# Nanobody interface replacements against a TetR family regulator

Target, a TetR family transcriptional regulator from Pseudomonadota: MAKTHPDVRQESRSDRVRTQILETASGLFYRNGVRAVGMEQIVAESGIAKTTIYRHFETKDALIEAFLQKEDAEFWAQWDAVVGDASGLEALDRLSLWIGNRVRRDGYRGCPQLNLAAEYADESHPARIVARAHKAEMFRRLSLLCAGQGGTDADEQAMRIALFFDGVFMSGGRLNDRDAPELVRRAVRRLAAP

Starting nanobody: QLQLVETGGGLVKPGGSLRLSCVVSGFPFSNAIMAWVRQAPGKELEWVSSIYIEIGVTYYEDSVKGRFTISTDNAKNTLYLQMSSLKPEDTAVYYCARLIAGPKYYIIYHWGQGTQVTVSS

Both chains are numbered sequentially, not by an antibody scheme. The site includes the target's N-terminal loop, T4 to E11, which touches the nanobody framework and pairs backbone to backbone with CDR3. CDR3 also meets the target helix bearing T19 and E23. On a neighbouring, mostly helical surface, the CDRs reach target E74, a hydrophobic patch of A81, V82 and W98, and the basic pair R102 and R105.

Structures and effects on binding alike are computed from a model's assessment of the interface, not measured. Every replacement is in the binder, and each design is compared with its parent, the best design so far.

## CDR2 and the flanks of CDR3

The first design, Y59S, replaces a CDR2 tyrosine that rests against target T4. Predicted affinity is essentially unchanged, and the parent is kept. Serine makes no stable contact, while binder Y52 gains target Q78 and binder Y106 loses target A77. The contact with T4 appears dispensable.

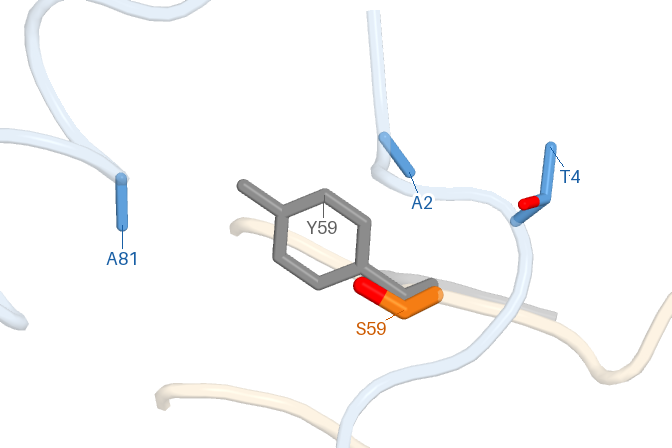
Y59S near target A2, T4 and A81, with the old side chain gray, the new one orange and target residues blue. Only one of the repeated predictions is pictured each time, with dashes for its possible hydrogen bonds; only those that persist from model to model count as bonds in the text.

E54M/R98G/L99F alters two charged residues and a leucine. Binder E54 forms salt bridges with target R102 and R105, R98 pairs with target E23, and L99 touches target V8. Predicted affinity falls sharply, and the complex cannot be modelled reliably. Lost charge pairing may contribute, as may glycine's flexibility or phenylalanine's bulk.

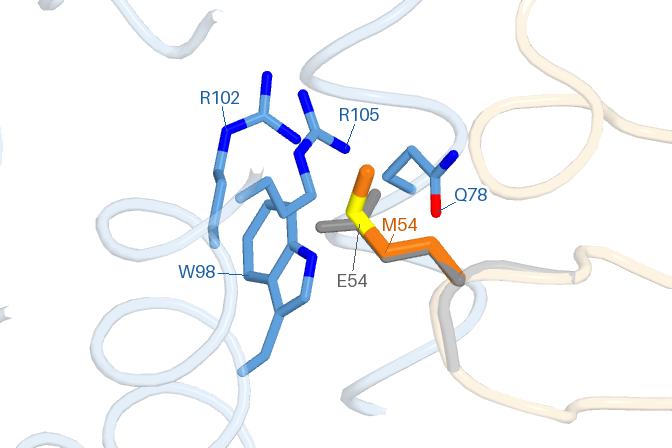
E54M overlaid on the parent's pose, with target Q78, W98, R102 and R105.

E54D/Y59S/I100V/Y105W shortens the same glutamate and repeats the serine replacement. It also changes I100, which grazes target T19, E23 and E74, and Y105, which lies against target D7 and R9. This is a much poorer predicted binder, with no dependable placement. Since Y59S alone is tolerated, suspicion falls on the other replacements; aspartate, for example, may reach the arginines less easily.

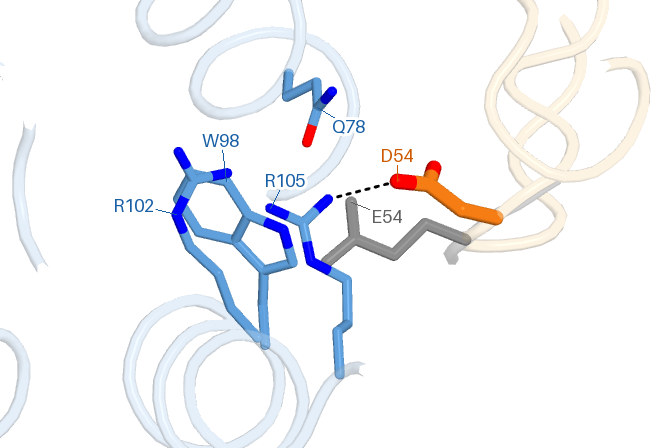
E54D beside target Q78, W98, R102 and R105.

In S50T/Y105S/Y109P, the outgoing S50 brushes target P6, Y105 meets target D7 and R9, and Y109 covers target T19, Q20 and E23. The modelled interaction gets weaker, and its geometry is uncertain. Two aromatic surfaces disappear together, and proline may distort the adjacent backbone pairing.

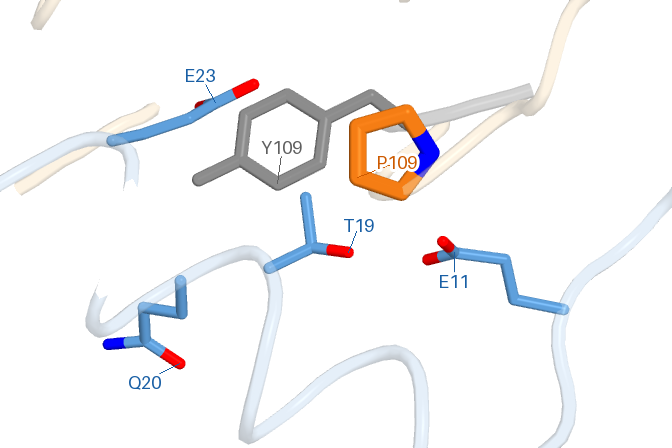
Y109P with target E11, T19, Q20 and E23.

N31H/I100R/G102T changes N31, which contacts target R105, the loosely engaged I100, and G102, which skims target A73. The set is predicted to be harmless but is not adopted. H31 keeps its contact, R100 lies against target E74, and T102 remains marginal. Elsewhere, contacts gained with target Q78 and A73 may offset those lost with T4 and Q20.

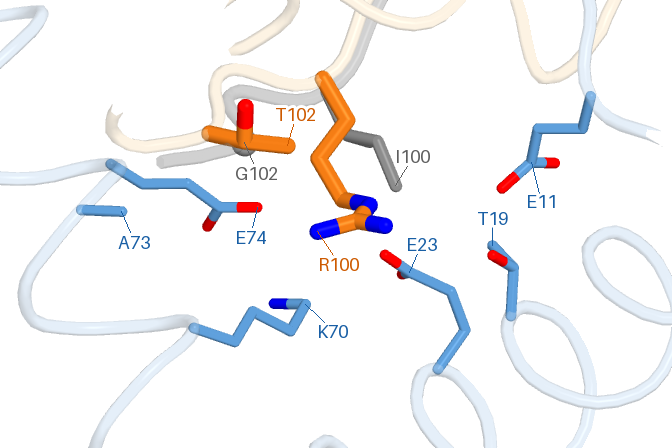
I100R and G102T among target E23, K70, A73 and E74.

## CDR3 along the N-terminal loop

Y105K exchanges only the tyrosine lying on target D7 and R9. Predicted affinity decreases, and no reliable arrangement emerges. Lysine may substitute poorly for the ring's packing in this version of CDR3, but there are no modelled contacts to confirm it.

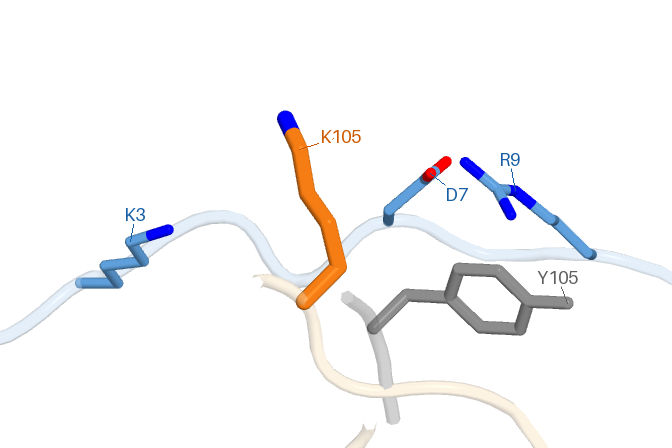
Y105K near target K3, D7 and R9.

Y52F/I55L/Y106G/I108L spans two loops. Y52 touches target A81, and I55 sits on the hydrophobic patch. Y106 contacts target P6, V8 and A77, I108 contacts target V8 and R9, and both form backbone hydrogen bonds with the N-terminal loop. The combination is predicted to be harmful and leaves the pose unresolved. Glycine could loosen the paired strand, although no replacement is isolated here.

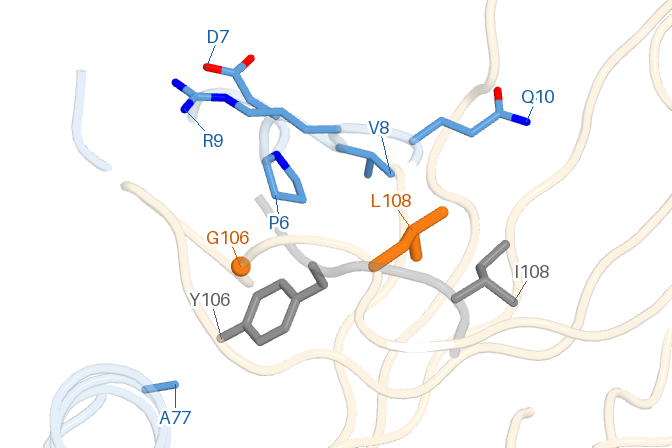
Y106G and I108L along target P6 to Q10, with A77.

I100N/Y109Q/H110Y replaces I100 and Y109, both adjoining target T19 and E23, and H110, which has no persistent target contact. The modelled interaction gets far weaker, without a trustworthy pose. Polar amides may serve poorly in place of the two hydrophobic side chains, or Y110 may disturb the base of the loop.

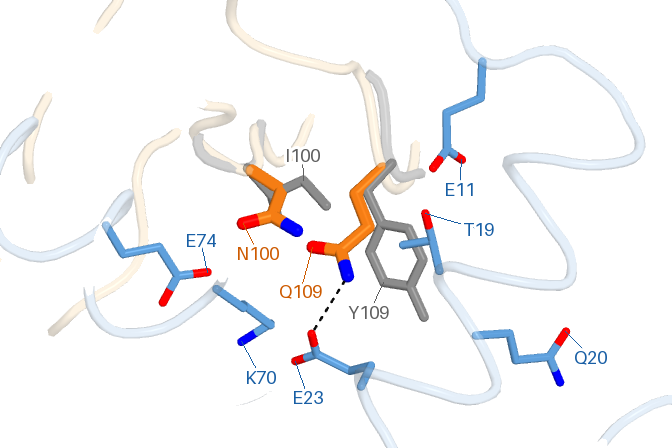
Y109Q and I100N with target T19, Q20, E23, K70 and E74.

I108W enlarges the residue that sits against target V8 and R9 and hydrogen-bonds to the R9 backbone. The result is a poorer predicted binder that cannot be placed with confidence. An indole is plausibly too large where the two backbones run so close.

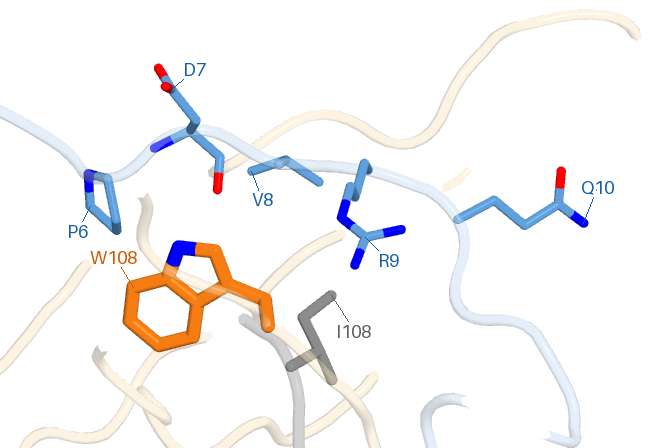
I108W beside target P6 to Q10.

## The helical face and the adjoining strand

Y52F, now alone, removes the hydroxyl from the ring touching target A81. Predicted affinity rises, and this design becomes the parent. F52 contacts target A77, Q78 and A81, although binder I55 loses target W98 and Y59 loses target T4. The less polar ring probably settles more closely onto the helix. The earlier combination containing Y52F concealed this benefit.

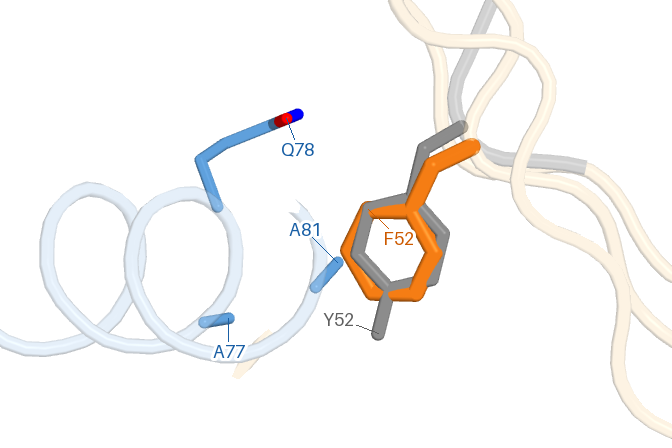
Y52F against target A77, Q78 and A81.

F52T/L99W/Y106D removes that ring from target A77, Q78 and A81 and changes L99 and Y106, which both touch target V8. Predicted affinity decreases steeply, and the binding geometry is undetermined. Loss of two aromatic side chains is a likely cause, perhaps compounded by crowding from tryptophan.

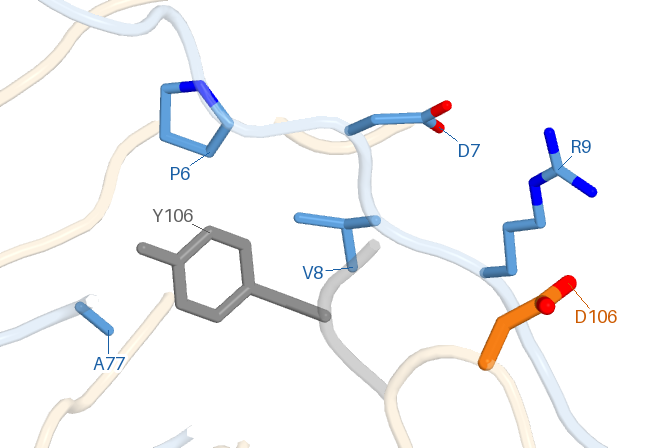
Y106D overlaid on the parent's pose, with target P6 to R9 and A77.

N31G/I55T/Y106R/Y109N changes N31, now only grazing target Q78 and R105, and I55, on target A81 and V82. It also replaces Y106, on target P6, V8 and A77, and Y109, on target T19, Q20 and E23. This design is a poorer predicted binder. R106 retains only P6, the other new residues make glancing contacts, and binder L99 loses target V8. Binder E54 gains a hydrogen bond to target W98 and a salt bridge to target R102, apparently too little to repay the lost packing.

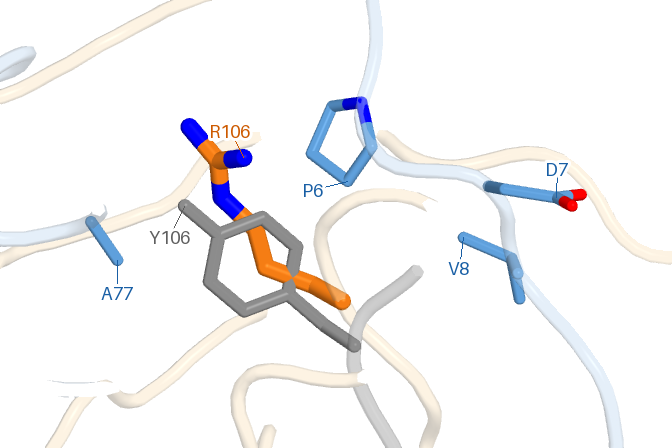
Y106R with target P6, D7, V8 and A77.

Y105T/Y106P/I108R/Y109R rewrites most of the stretch that follows target P6 to Q10 and continues to target T19, Q20 and E23. Predicted affinity falls a long way, with no credible pose. Proline cannot donate a backbone hydrogen bond, and the arginines would lie near target R9 and R16, so both disrupted pairing and repulsion are possible.

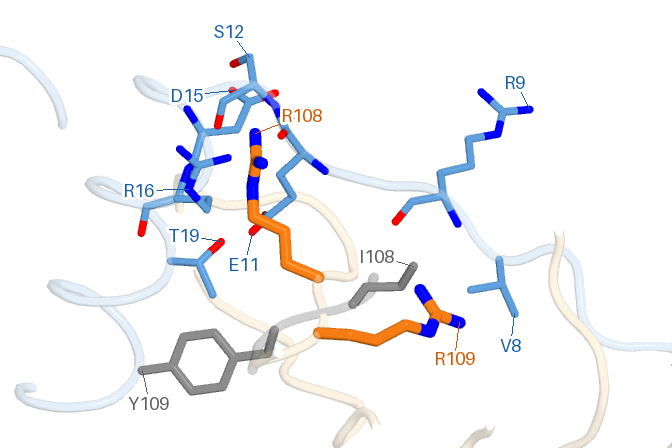
Y109R and I108R overlaid on the parent's pose, near target V8, R9, E11, R16 and T19.

I107V trims a side chain that contacts target E11. The modelled interaction stays about the same, so the parent stands. Valine keeps the contact, suggesting that isoleucine's extra carbon adds little.

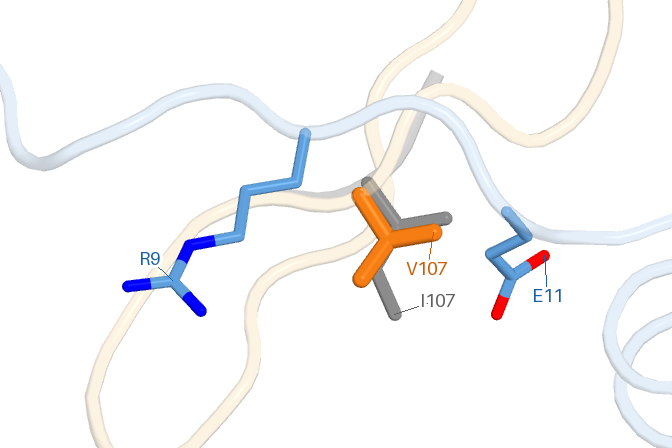
I107V beside target R9 and E11.

## The charged rim and the helical patches

N31E puts an acid in place of the CDR1 asparagine lightly touching target Q78 and R105. It is predicted to be helpful and is carried forward. E31 lies against target R105, and binder I55 regains target W98. A longer, negatively charged side chain probably suits this basic edge.

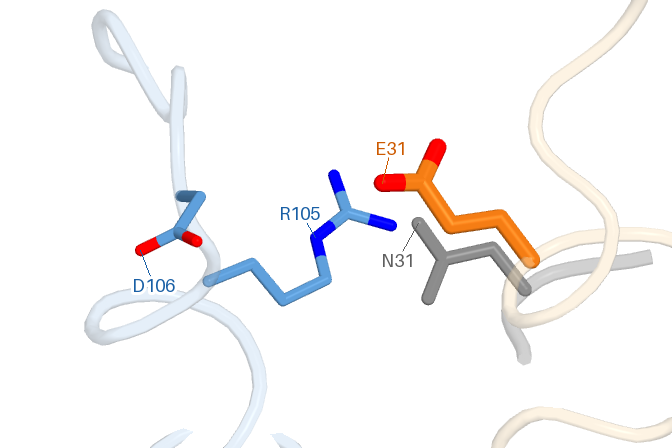
N31E near target R105 and D106.

I100L/K104G/Y109L changes I100, now against target E23, and K104, which skims target D7. It also replaces Y109, which covers target T19, Q20 and E23 and here makes a backbone hydrogen bond to target R16. Predicted affinity increases, and all three replacements enter the parent. L100 contacts target K70 and E74, G104 stays peripheral, L109 only brushes T19 and E23, and framework L45 meets target Q10. The new packing of L100 or a glycine-eased turn may outweigh the reduced contact at 109, but their contributions cannot be separated.

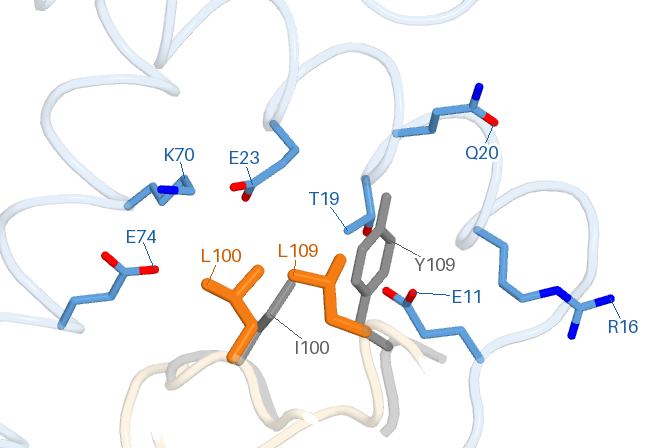
Y109L and I100L with target R16, T19, Q20, E23, K70 and E74.

In I33H/G102L/Y105R/I107V, the outgoing I33 and G102 make slight contact with target Q78 and A73, respectively. Y105 lies on target D7 and R9, and I107 on target E11. This is a better predicted binder and becomes the parent. L102 reaches target K70, binder A101 gains target A73, and V107 keeps E11. H33 has no lasting contact, binder R105 only grazes target E11, and the salt bridge from binder R98 to target E23 is lost. Added packing at the CDR3 tip may explain the gain. The contacts do not show why arginine at binder position 105 is accommodated here when lysine alone was not.

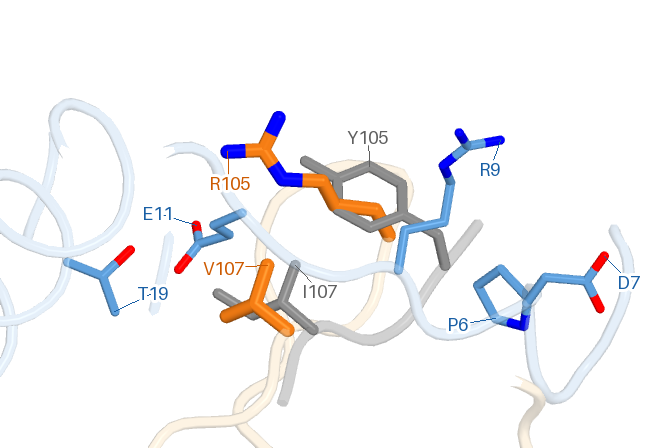
I107V and Y105R near target D7, R9 and E11.

I55F/Y59E/Y106D replaces I55 on target A81, V82 and W98, Y59 on target T4, and Y106 on target H5, P6 and A77. The modelled interaction gets weaker, and the parent is retained. F55 keeps the patch and adds target Q78, and binder R105 gains a salt bridge with target E11. However, E59 only skims the N-terminal loop and D106 holds P6 alone. Losing the ring at 106 is a plausible cause, consistent with the other designs that remove it, though never tested singly.

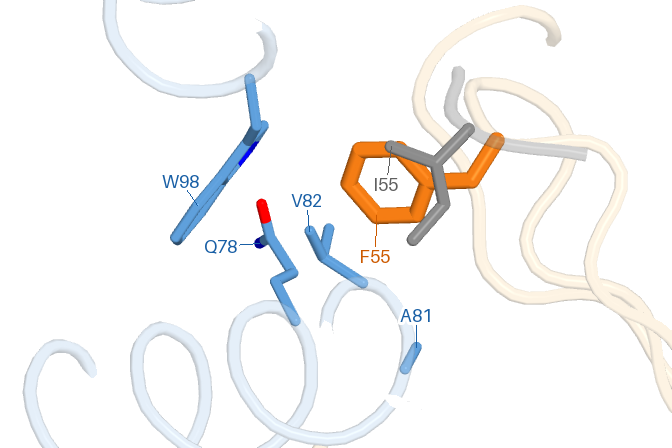
I55F against target Q78, A81, V82 and W98.

## The whole interface

The best design overall carries N31E/I33H/Y52F/I100L/G102L/K104G/Y105R/I107V/Y109L. It is a far better predicted binder than the starting nanobody, and its interface is modelled with confidence.

Final nanobody: QLQLVETGGGLVKPGGSLRLSCVVSGFPFSEAHMAWVRQAPGKELEWVSSIFIEIGVTYYEDSVKGRFTISTDNAKNTLYLQMSSLKPEDTAVYYCARLLALPGRYVILHWGQGTQVTVSS

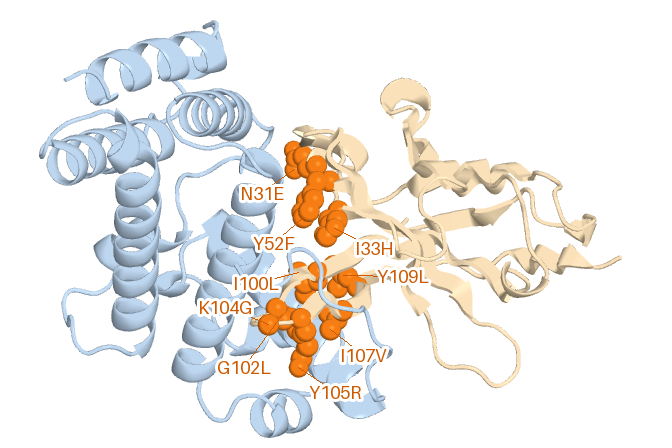
The final complex, with the target pale blue, the binder pale orange and side chains that differ from the start as orange spheres.

On the helical face, the predictions favor hydrophobic packing bordered by acids. The clearest evidence, from single replacements, supports phenylalanine at binder position 52, against target A77, Q78 and A81, and glutamate at 31, which in the final model joins binder E54 in forming salt bridges with target R105. Binder I55 covers target A81, V82 and W98. Leucines at 100 and 102, around target K70, are favored as parts of combinations.

Along the N-terminal loop, the predictions favor keeping an aromatic residue at binder position 106 and aliphatic residues at 99 and 108 around target V8, supported by framework L45, W47 and W111. Position 59 tolerates serine, 107 accepts valine, and 109 can be leucine in a suitable combination. The predictions argue against tryptophan at 108 and lysine alone at 105. With less certainty about individual causes, they also disfavor combinations that remove Y106, alter E54, make 109 strongly polar or put proline into the CDR3 strand.